# Tuning an antibody against an anti-sigma factor antagonist

The starting design is an antibody Fv that sits across neighboring helices and loops of its target, an anti-sigma factor antagonist from Bacteroidota.

Target sequence: MNIAFSIIRSENPIIISIDGRLDAINADSFETAIHDYLSQKTDNLVFDLEKLAYISSAGIRVFLLLINKLEASKKKIGIINPDEMVKEIIEISGLKDYMPVFANMEEAIVSFKSI

Starting design: VH: QVKLVESGGGVVQPGRSLRLSCEASGFTVSKSFMHWVRQAPGKGLEWVAVIELYEDEKYYADSVKGRFTISRDNSKNTVFMQMDSLRAEDTAVYYCHRIQYRNGKLIDYWGQGTLVTVSS VL: DIQMTQSPSTLSASVGDRVTITCRASQFLRNFLAWYQQKPGKAPKLLIYKASTLQSGVPSRFSGSGSETHFTLTISSLQPDDVATYYCQEDTVSPLTFGQGTKVEIK

Here is the predicted structure of the unmutated complex.
Amino acid sequence: MNIAFSIIRSENPIIISIDGRLDAINADSFETAIHDYLSQKTDNLVFDLEKLAYISSAGIRVFLLLINKLEASKKKIGIINPDEMVKEIIEISGLKDYMPVFANMEEAIVSFKSI
Amino acid sequence: QVKLVESGGGVVQPGRSLRLSCEASGFTVSKSFMHWVRQAPGKGLEWVAVIELYEDEKYYADSVKGRFTISRDNSKNTVFMQMDSLRAEDTAVYYCHRIQYRNGKLIDYWGQGTLVTVSS
Amino acid sequence: DIQMTQSPSTLSASVGDRVTITCRASQFLRNFLAWYQQKPGKAPKLLIYKASTLQSGVPSRFSGSGSETHFTLTISSLQPDDVATYYCQEDTVSPLTFGQGTKVEIK
């Protein structure tokens, strides 16, 4: 129903955990909240999707917009812990090539720090 | 072999209803984004509606919102569109359309369309 | 709401001419834009996706370019078989809005 997110790591890469469902009801407010956070400090971004139960087209569009925003600052976005359904939605939406899946948080941190 | 077959078109008066069907074979409808696209005679393509995989989330074009309902029956591998309160401007060929990515490639399949004519 | 604006609406050219059709999106698409060809009485046929990737079986005289909000379909040497209407469409997430179409004719 609703969505919550929390900042797990506040600097390169910023890691944000998403809990709940990302859909048309909350996508705009989620985008605004992430944008406000990143306006203070733009860095590489990783979403931890372990607690994400569902993502709709509206949610995928937020990720698309975030990819574009981070590229303007030469930063990248990645994901860890998507379940099979979320992974498939990302796949059939075509965003998989722009949001690499890392095996775990440690691999994501190492990967982004070597860039 | 992927195939999409639309049916249920016909001639109806304004204010009446029709139900379109799109029977799919060669893939599973419940694991696909399924769309309706229409084309009025001599006009361009207009996206109308989608039913998404999982949770049956649905989106509609503003021109049909509140009047059209997309749905599916997974046991029949079939997508439907219930069209209520039909208007003359709904006259079009209606296509069932599967479009989605897989392995970096776009999968794109169309049915042959079914004609809906709304006239007094 | 994504709006897709194609230009021109109609284009007349001679066989062998280079033809260019543009599509502008009201929101950033990155490169998620498809081009379709439609001949009368038939369903649209996919030509290009991801702005520049040629669909299998499509002649190499077709090419696409662009990103973000500005996209171009080019036919390097127009052939009689290319007489059709061409549409752009967002190809990732709903709504998958179409441009209004460009009719290409031989003059």

Numbering runs sequentially along each chain, without an antibody numbering scheme. The heavy chain's CDR-H2 meets target Y54, S57 and M85, while CDR-H3 lies along target I92. The light chain covers target R61, L64 and Y98.

Every structure and effect described here comes from computational prediction, with nothing measured. Each trial mutates the parent sequence, meaning the best design so far.

## Trial 1: heavy-chain Y to R at position 101; light-chain F to Q at 28 and S to D at 94

Heavy-chain Y101 lies along target I92 to G94, hydrogen-bonding to I92 backbone to backbone. Light-chain F28 rests on target N68, and light-chain S94 grazes target S57 and R61.

The variant is predicted to be affinity-lowering. The arginine and aspartate add hydrogen bonds, and the glutamine still meets N68, but light-chain E90 loses its salt bridge to target R61. The new polar contacts may not repay that loss.

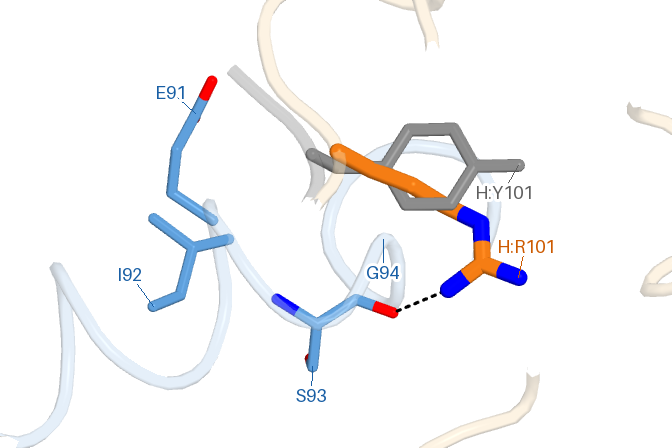
Heavy-chain Y to R at position 101 beside target E91 to G94, with the old side chain gray, the new one orange and target residues blue. The close-ups each come from a single predicted structure, whose polar contacts are dashed; the text goes by what most predictions agree on, which may be fewer bonds.

## Trial 2: heavy-chain N to G at position 103; light-chain T to H at 92

Heavy-chain N103 hydrogen-bonds through its backbone to target E91, and light-chain T92 bonds to the backbone of target S93.

Predicted affinity stays about level with the parent sequence, which is kept. Both bonds survive, so the asparagine side chain looks dispensable. The histidine adds packing against target I60, L64 and L95 without evident benefit.

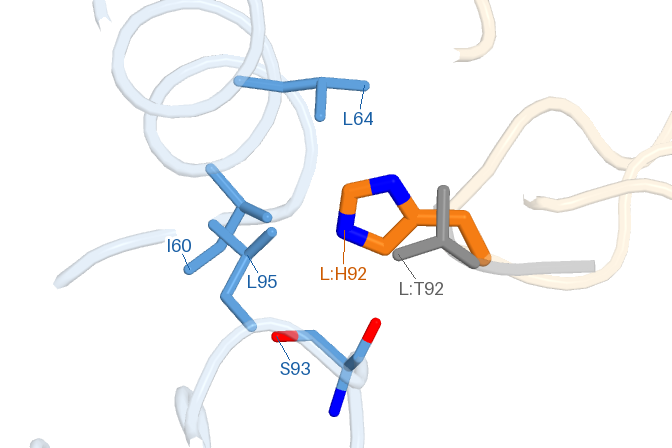
Light-chain T to H at position 92, with target I60, L64, S93 and L95.

## Trial 3: heavy-chain L to F at position 53, E to I at 57 and G to R at 104

Heavy-chain L53 leans on target I92, heavy-chain E57 hydrogen-bonds to target Y54, and heavy-chain G104 skims target E91 and D97.

The modelled complex shows essentially unchanged binding, so the parent sequence stays. The phenylalanine spreads onto target M85, E88 and I89, and the arginine pairs with D97. However, the isoleucine gives up the hydrogen bond and heavy-chain Y54 leaves I89, so gains and losses may cancel.

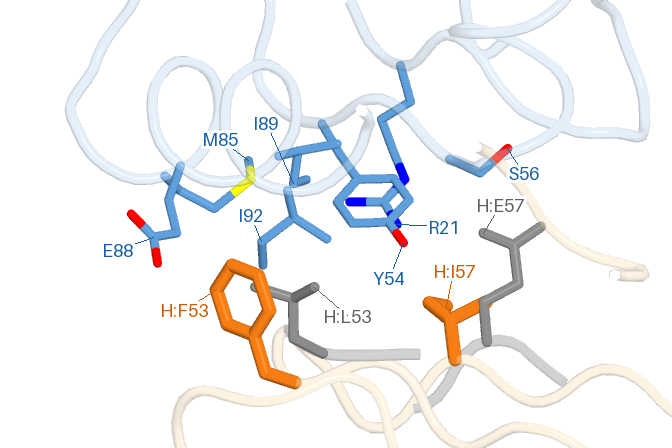
Heavy-chain L to F at position 53 and E to I at 57, with target residues including Y54, M85, I89 and I92.

## Trial 4: heavy-chain K to V at position 31 and E to N at 52; light-chain F to S at 32

Heavy-chain K31 brushes target E88, and heavy-chain E52 hydrogen-bonds to target S57. Light-chain F32 nestles among target L64, G94, L95 and Y98.

This design is predicted to rank far below the parent sequence as a binder. It cannot be placed reliably on the target, so its contacts are unknown. Shrinking a well-packed ring to serine is a plausible cause, though the other mutations may contribute.

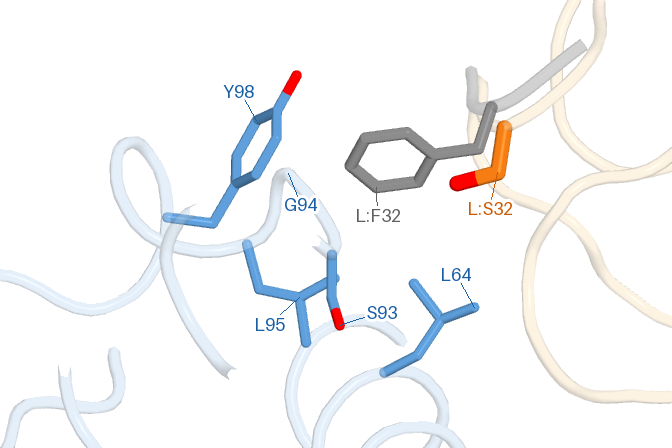
Light-chain F to S at position 32, overlaid on the parent sequence's pose near target L64, G94, L95 and Y98.

## Trial 5: heavy-chain E to G at position 55 and Q to T at 100

Heavy-chain E55 forms a salt bridge with target R21 and rests on target Y54. Heavy-chain Q100 contacts target I92.

The predicted interaction keeps roughly the strength of the parent sequence, and neither mutation is adopted. Both new residues make only faint contact, suggesting that the R21 salt bridge is not essential. Exposed charge pairs often add little because water competes for them.

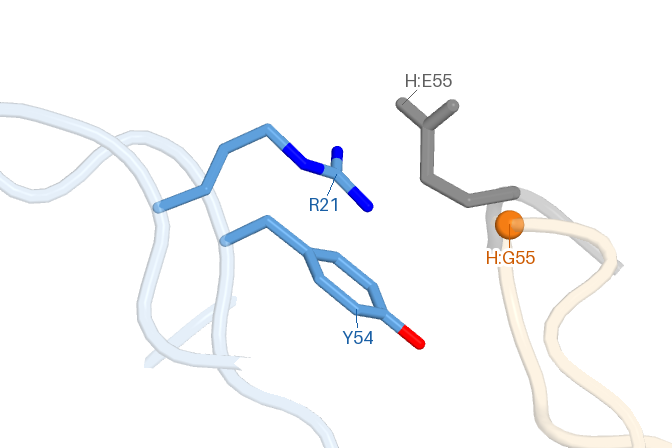
Heavy-chain E to G at position 55, with target R21 and Y54.

## Trial 6: heavy-chain L to K at position 53 and Y to V at 59

Heavy-chain L53 sits against target I92. Heavy-chain Y59 hydrogen-bonds to target S56 and covers target S57.

Set against the parent sequence, the variant is a weaker predicted binder. The lysine trades I92 for a salt bridge with target E88, and the valine makes no lasting contact. Either the lost nonpolar packing or the missing tyrosine could be responsible.

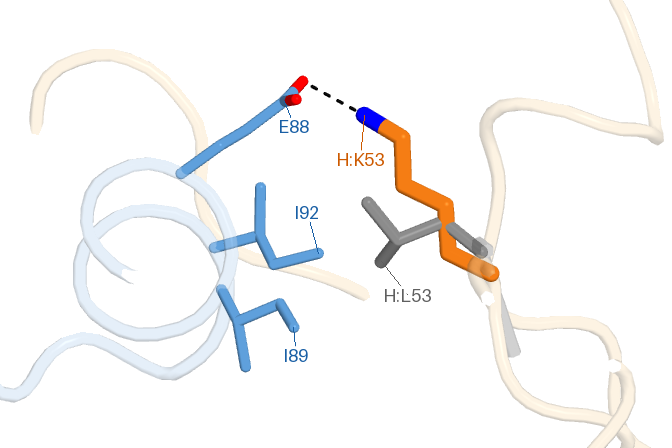
Heavy-chain L to K at position 53, with target E88, I89 and I92.

## Trial 7: heavy-chain Y to K at position 101; light-chain R to L at 30 and T to V at 92

Heavy-chain Y101 follows target I92 to G94. Light-chain R30 touches target L64 and Y98 and pairs with target E71, while light-chain T92 bonds to target S93.

These mutations are predicted to be affinity-preserving, leaving the parent sequence in place. The lysine keeps the backbone bond to I92, which needs no particular side chain. The leucine and valine both pack against L64, perhaps offsetting their lost polar contacts.

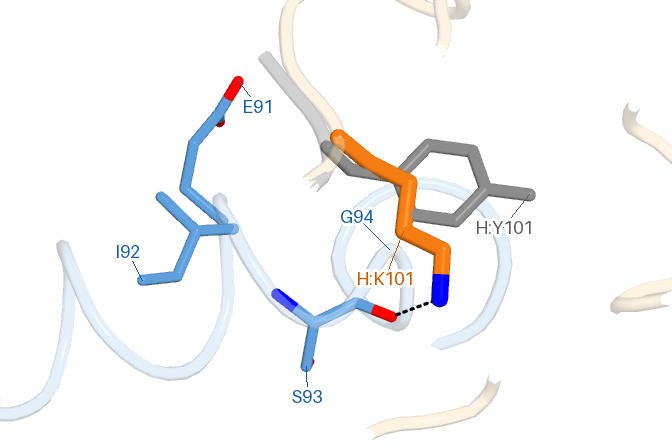
Heavy-chain Y to K at position 101, with target E91 to G94.

## Trial 8: heavy-chain L to V at position 53 and Y to W at 101

Heavy-chain L53 and Y101 both touch target I92, with the tyrosine extending over target S93 and G94.

Predicted affinity rises, and this variant becomes the parent sequence. The valine packs against target I89 and I92 and gains a hydrogen bond from its backbone to target Y54. The tryptophan keeps the tyrosine's contacts with a broader ring. A shorter residue may let CDR-H2 settle closer, but the two mutations cannot be credited separately.

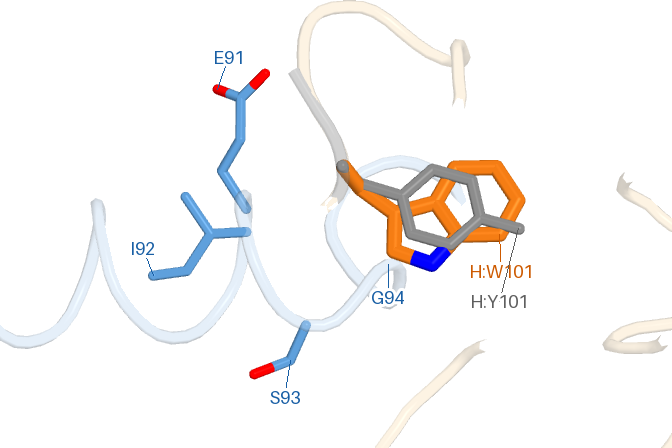
Heavy-chain Y to W at position 101, with target E91 to G94.

## Trial 9: heavy-chain Y to V at position 54 and E to H at 57; light-chain E to K at 90

Heavy-chain Y54 covers target M85 and I89. Heavy-chain E57 bonds to the backbone of target A24, close to the like charge of target D23. Light-chain E90 pairs with target R61.

The modelled complex shows severely impaired binding. The new valine and histidine both meet target Y54, while heavy-chain V53 loses its backbone bond and its hold on target I92. The lysine makes no stable contact, as might be expected of a positive charge near R61. Both chains appear to suffer.

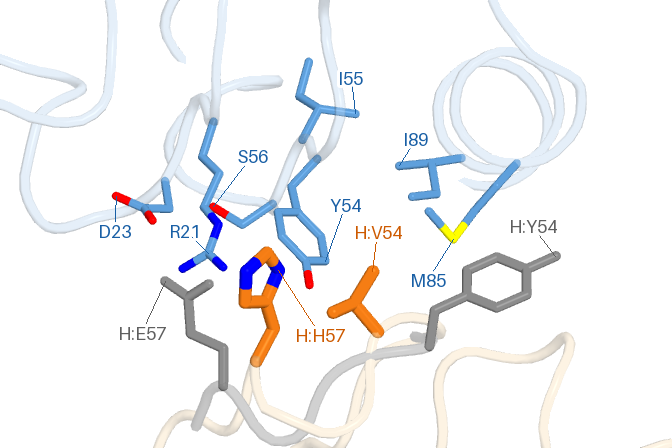
Heavy-chain Y to V at position 54 and E to H at 57, with target residues including D23, Y54, S56, M85 and I89.

## Trial 10: heavy-chain Q to T at position 100; light-chain V to G at 93

Heavy-chain Q100 touches target I92. Light-chain V93 packs against target I60 and R61, and its backbone bonds to R61.

The design likely ranks far below the parent sequence as a binder. The glycine loses all steady contact, and the threonine only grazes I92. Since the same threonine was tolerated in trial 5, albeit in another background, suspicion falls on the glycine, which removes packing and may loosen CDR-L3.

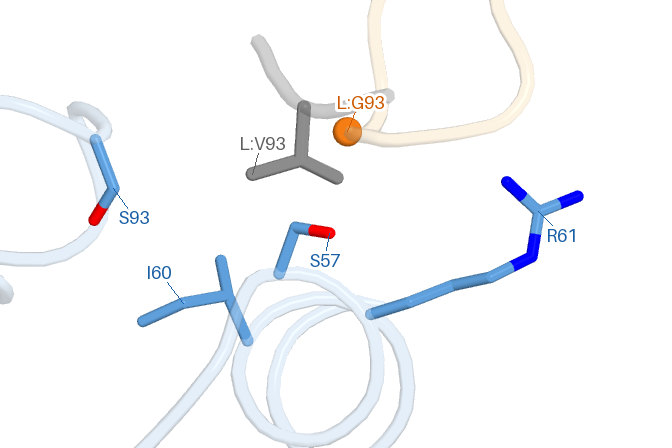
Light-chain V to G at position 93, with target S57, I60, R61 and S93.

## Trial 11: heavy-chain V to I at position 53; light-chain S to V at 94 and P to I at 95

Heavy-chain V53 bonds to target Y54 and contacts target I89 and I92. Light-chain S94 bonds through its backbone to target R61, which light-chain P95 just reaches.

The predicted interaction loses strength. Heavy-chain I53 retains the packing but drops the hydrogen bond. Light-chain V94 keeps its bond and meets target S57, while light-chain I95 has no steady partner. Added bulk in CDR-H2 or lost proline rigidity in CDR-L3 could explain the decline.

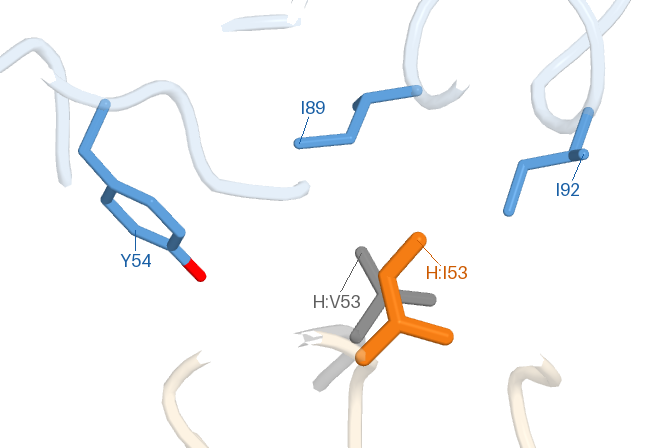
Heavy-chain V to I at position 53, with target Y54, I89 and I92.

## Trial 12: heavy-chain R to F at position 102; light-chain E to D at 90

Heavy-chain R102 forms salt bridges with target E88 and E91, and light-chain E90 forms one with target R61.

The variant is a weaker predicted binder than the parent sequence. The aspartate still pairs with R61, but the phenylalanine hardly reaches E91. This acidic patch probably prefers a positive partner, although light-chain T92 also loses its bond to target S93.

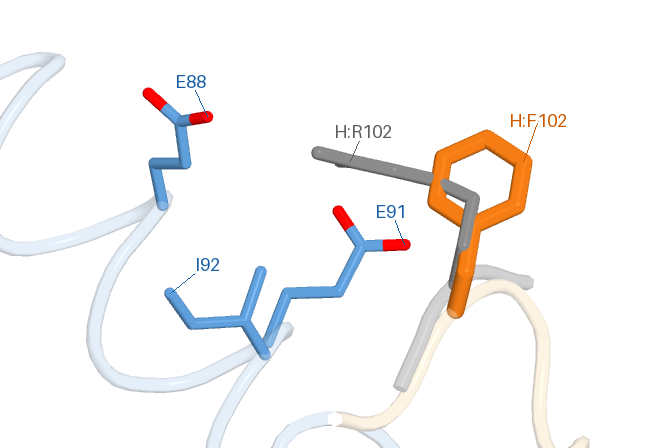
Heavy-chain R to F at position 102, with target E88, E91 and I92.

## Trial 13: heavy-chain Y to R at position 54, W to F at 101 and G to V at 104

Heavy-chain Y54 rests on target M85 and I89, heavy-chain W101 spans target I92 to G94, and heavy-chain G104 skims target D97.

This combination is predicted to be affinity-lowering. The arginine lands near target R21, where repulsion is likely, and heavy-chain V53 loses its backbone bond. The phenylalanine keeps its own bond to I92 but no longer packs there, and the new valine adds little.

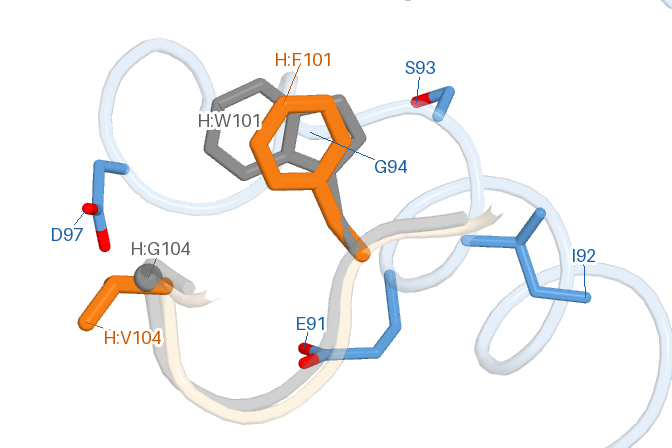
Heavy-chain W to F at position 101 and G to V at 104, with target E91 to G94 and D97.

## Trial 14: heavy-chain V to P at position 53 and Q to N at 100; light-chain F to R at 32

Heavy-chain V53 bonds to target Y54 and touches target I89 and I92, with heavy-chain Q100 also on I92. Light-chain F32 contacts target L64, G94, L95 and Y98.

Predicted affinity climbs, and all three mutations enter the parent sequence. The proline keeps the backbone bond and, like the asparagine, still meets I92. The arginine's long side chain lies against L64 and Y98. The contacts do not clearly explain the gain, though proline may stiffen CDR-H2 in a useful shape.

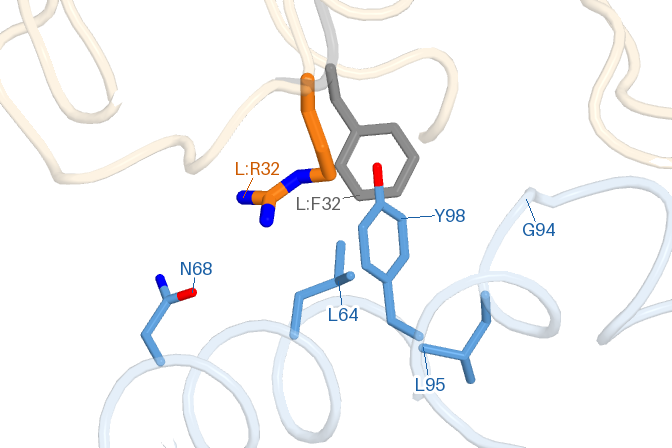
Light-chain F to R at position 32, with target L64, N68, G94, L95 and Y98.

## Trial 15: heavy-chain F to Y at position 33 and Y to D at 54; light-chain R to Y at 32

Heavy-chain F33 touches target I92 and S93, and heavy-chain Y54 covers target M85, E88 and I89. Light-chain R32 lies against target L64 and Y98.

The modelled complex shows sharply impaired binding. Both new tyrosines preserve the packing, and the light-chain one adds a bond to target G94. The aspartate retains only M85, and heavy-chain P53 loses its backbone bond. A short acid on a largely nonpolar patch beside E88 is the likeliest cause.

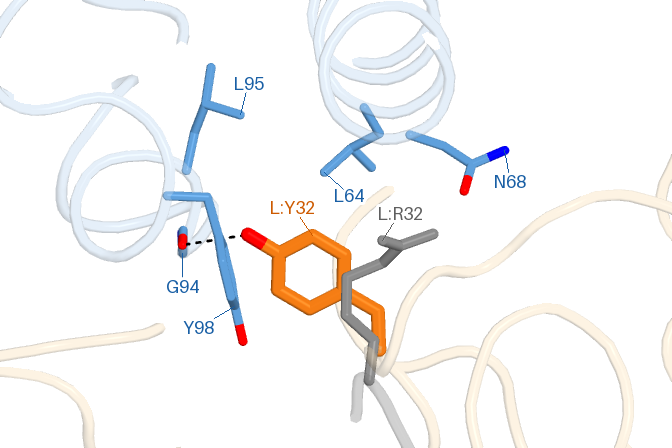
Light-chain R to Y at position 32, with target L64, N68, G94, L95 and Y98.

## Trial 16: heavy-chain Y to N at position 54, R to L at 102 and G to S at 104

Heavy-chain Y54 spans target M85, E88 and I89. Heavy-chain R102 pairs with E88 and touches target E91, while heavy-chain G104 brushes target D97.

The design likely ranks below the parent sequence as a binder. The asparagine reaches only M85, the leucine cannot form a salt bridge, and heavy-chain P53 again loses its bond. The serine's new hydrogen bond to D97 apparently cannot compensate.

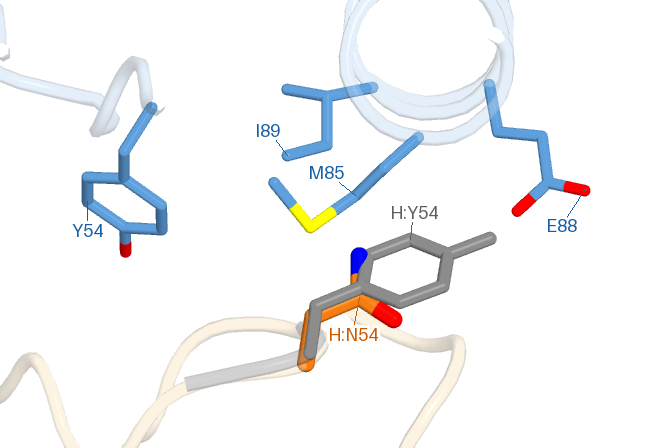
Heavy-chain Y to N at position 54, with target Y54, M85, E88 and I89.

## Trial 17: heavy-chain E to L at position 52, E to F at 55 and Y to L at 59

Heavy-chain E52 hydrogen-bonds to the side chain and backbone of target S57. Heavy-chain E55 pairs with target R21, and heavy-chain Y59 bonds to target S56 while touching target A24.

The predicted interaction loses much of its strength. The phenylalanine finds target Y54, M85 and I89, but heavy-chain P53 loses its bond, and neither leucine can hydrogen-bond to the serines. With the R21 bridge seemingly dispensable in trial 5, the lost hydrogen bonds are the more probable cause.

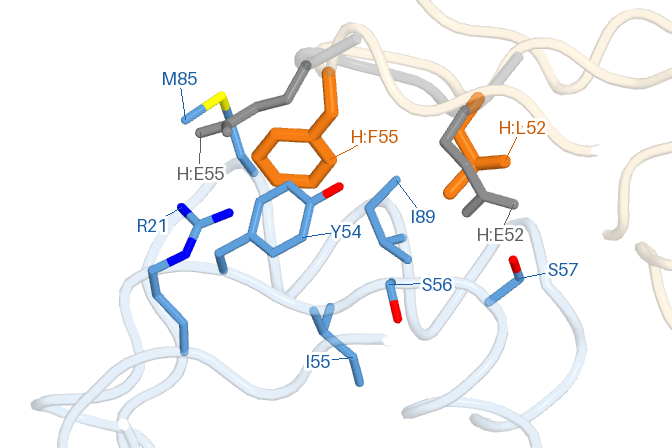
Heavy-chain E to L at position 52 and E to F at 55, with target residues including R21, Y54, S56, S57, M85 and I89.

## What this target wants from a binder

The best design comes from trial 14, and its predicted binding far exceeds that of the start. It carries heavy-chain L to P at position 53, Q to N at 100 and Y to W at 101, plus light-chain F to R at 32.

Final design: VH: QVKLVESGGGVVQPGRSLRLSCEASGFTVSKSFMHWVRQAPGKGLEWVAVIEPYEDEKYYADSVKGRFTISRDNSKNTVFMQMDSLRAEDTAVYYCHRINWRNGKLIDYWGQGTLVTVSS VL: DIQMTQSPSTLSASVGDRVTITCRASQFLRNRLAWYQQKPGKAPKLLIYKASTLQSGVPSRFSGSGSETHFTLTISSLQPDDVATYYCQEDTVSPLTFGQGTKVEIK

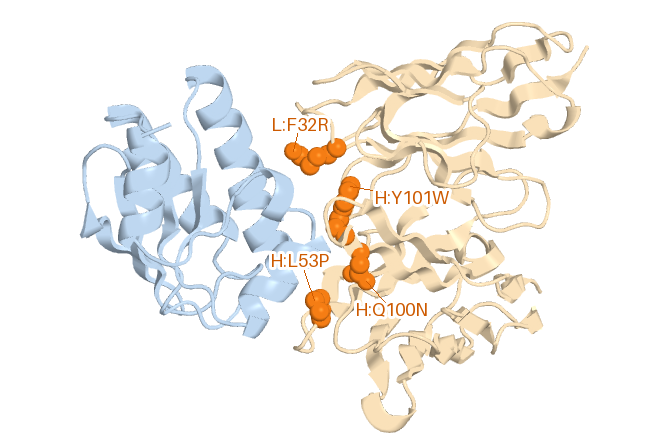
The final complex, with the target pale blue, the binder pale orange and side chains that differ from the start as orange spheres.

The predictions favor close packing around target I92 by heavy-chain positions 33, 53, 100 and 101. Tryptophan appears at 101 in both improved designs. Position 53 seems to suit a compact valine or proline whose backbone can bond to target Y54.

Heavy-chain Y54 looks worth keeping over target M85 and I89, since every variant replacing it loses that neighboring bond and fares worse, though other mutations always come along. Polar partners are favored beside this patch: heavy-chain E52 and Y59 for target S57 and S56, and heavy-chain R102 for target E88.

On the light chain, the predictions favor a large side chain at position 32 against target L64 and Y98, and valine at 93 against target I60. They argue against shrinking those residues, putting a positive charge near target R61, or trading the hydrogen bonds to the target's serines for extra hydrophobic contact.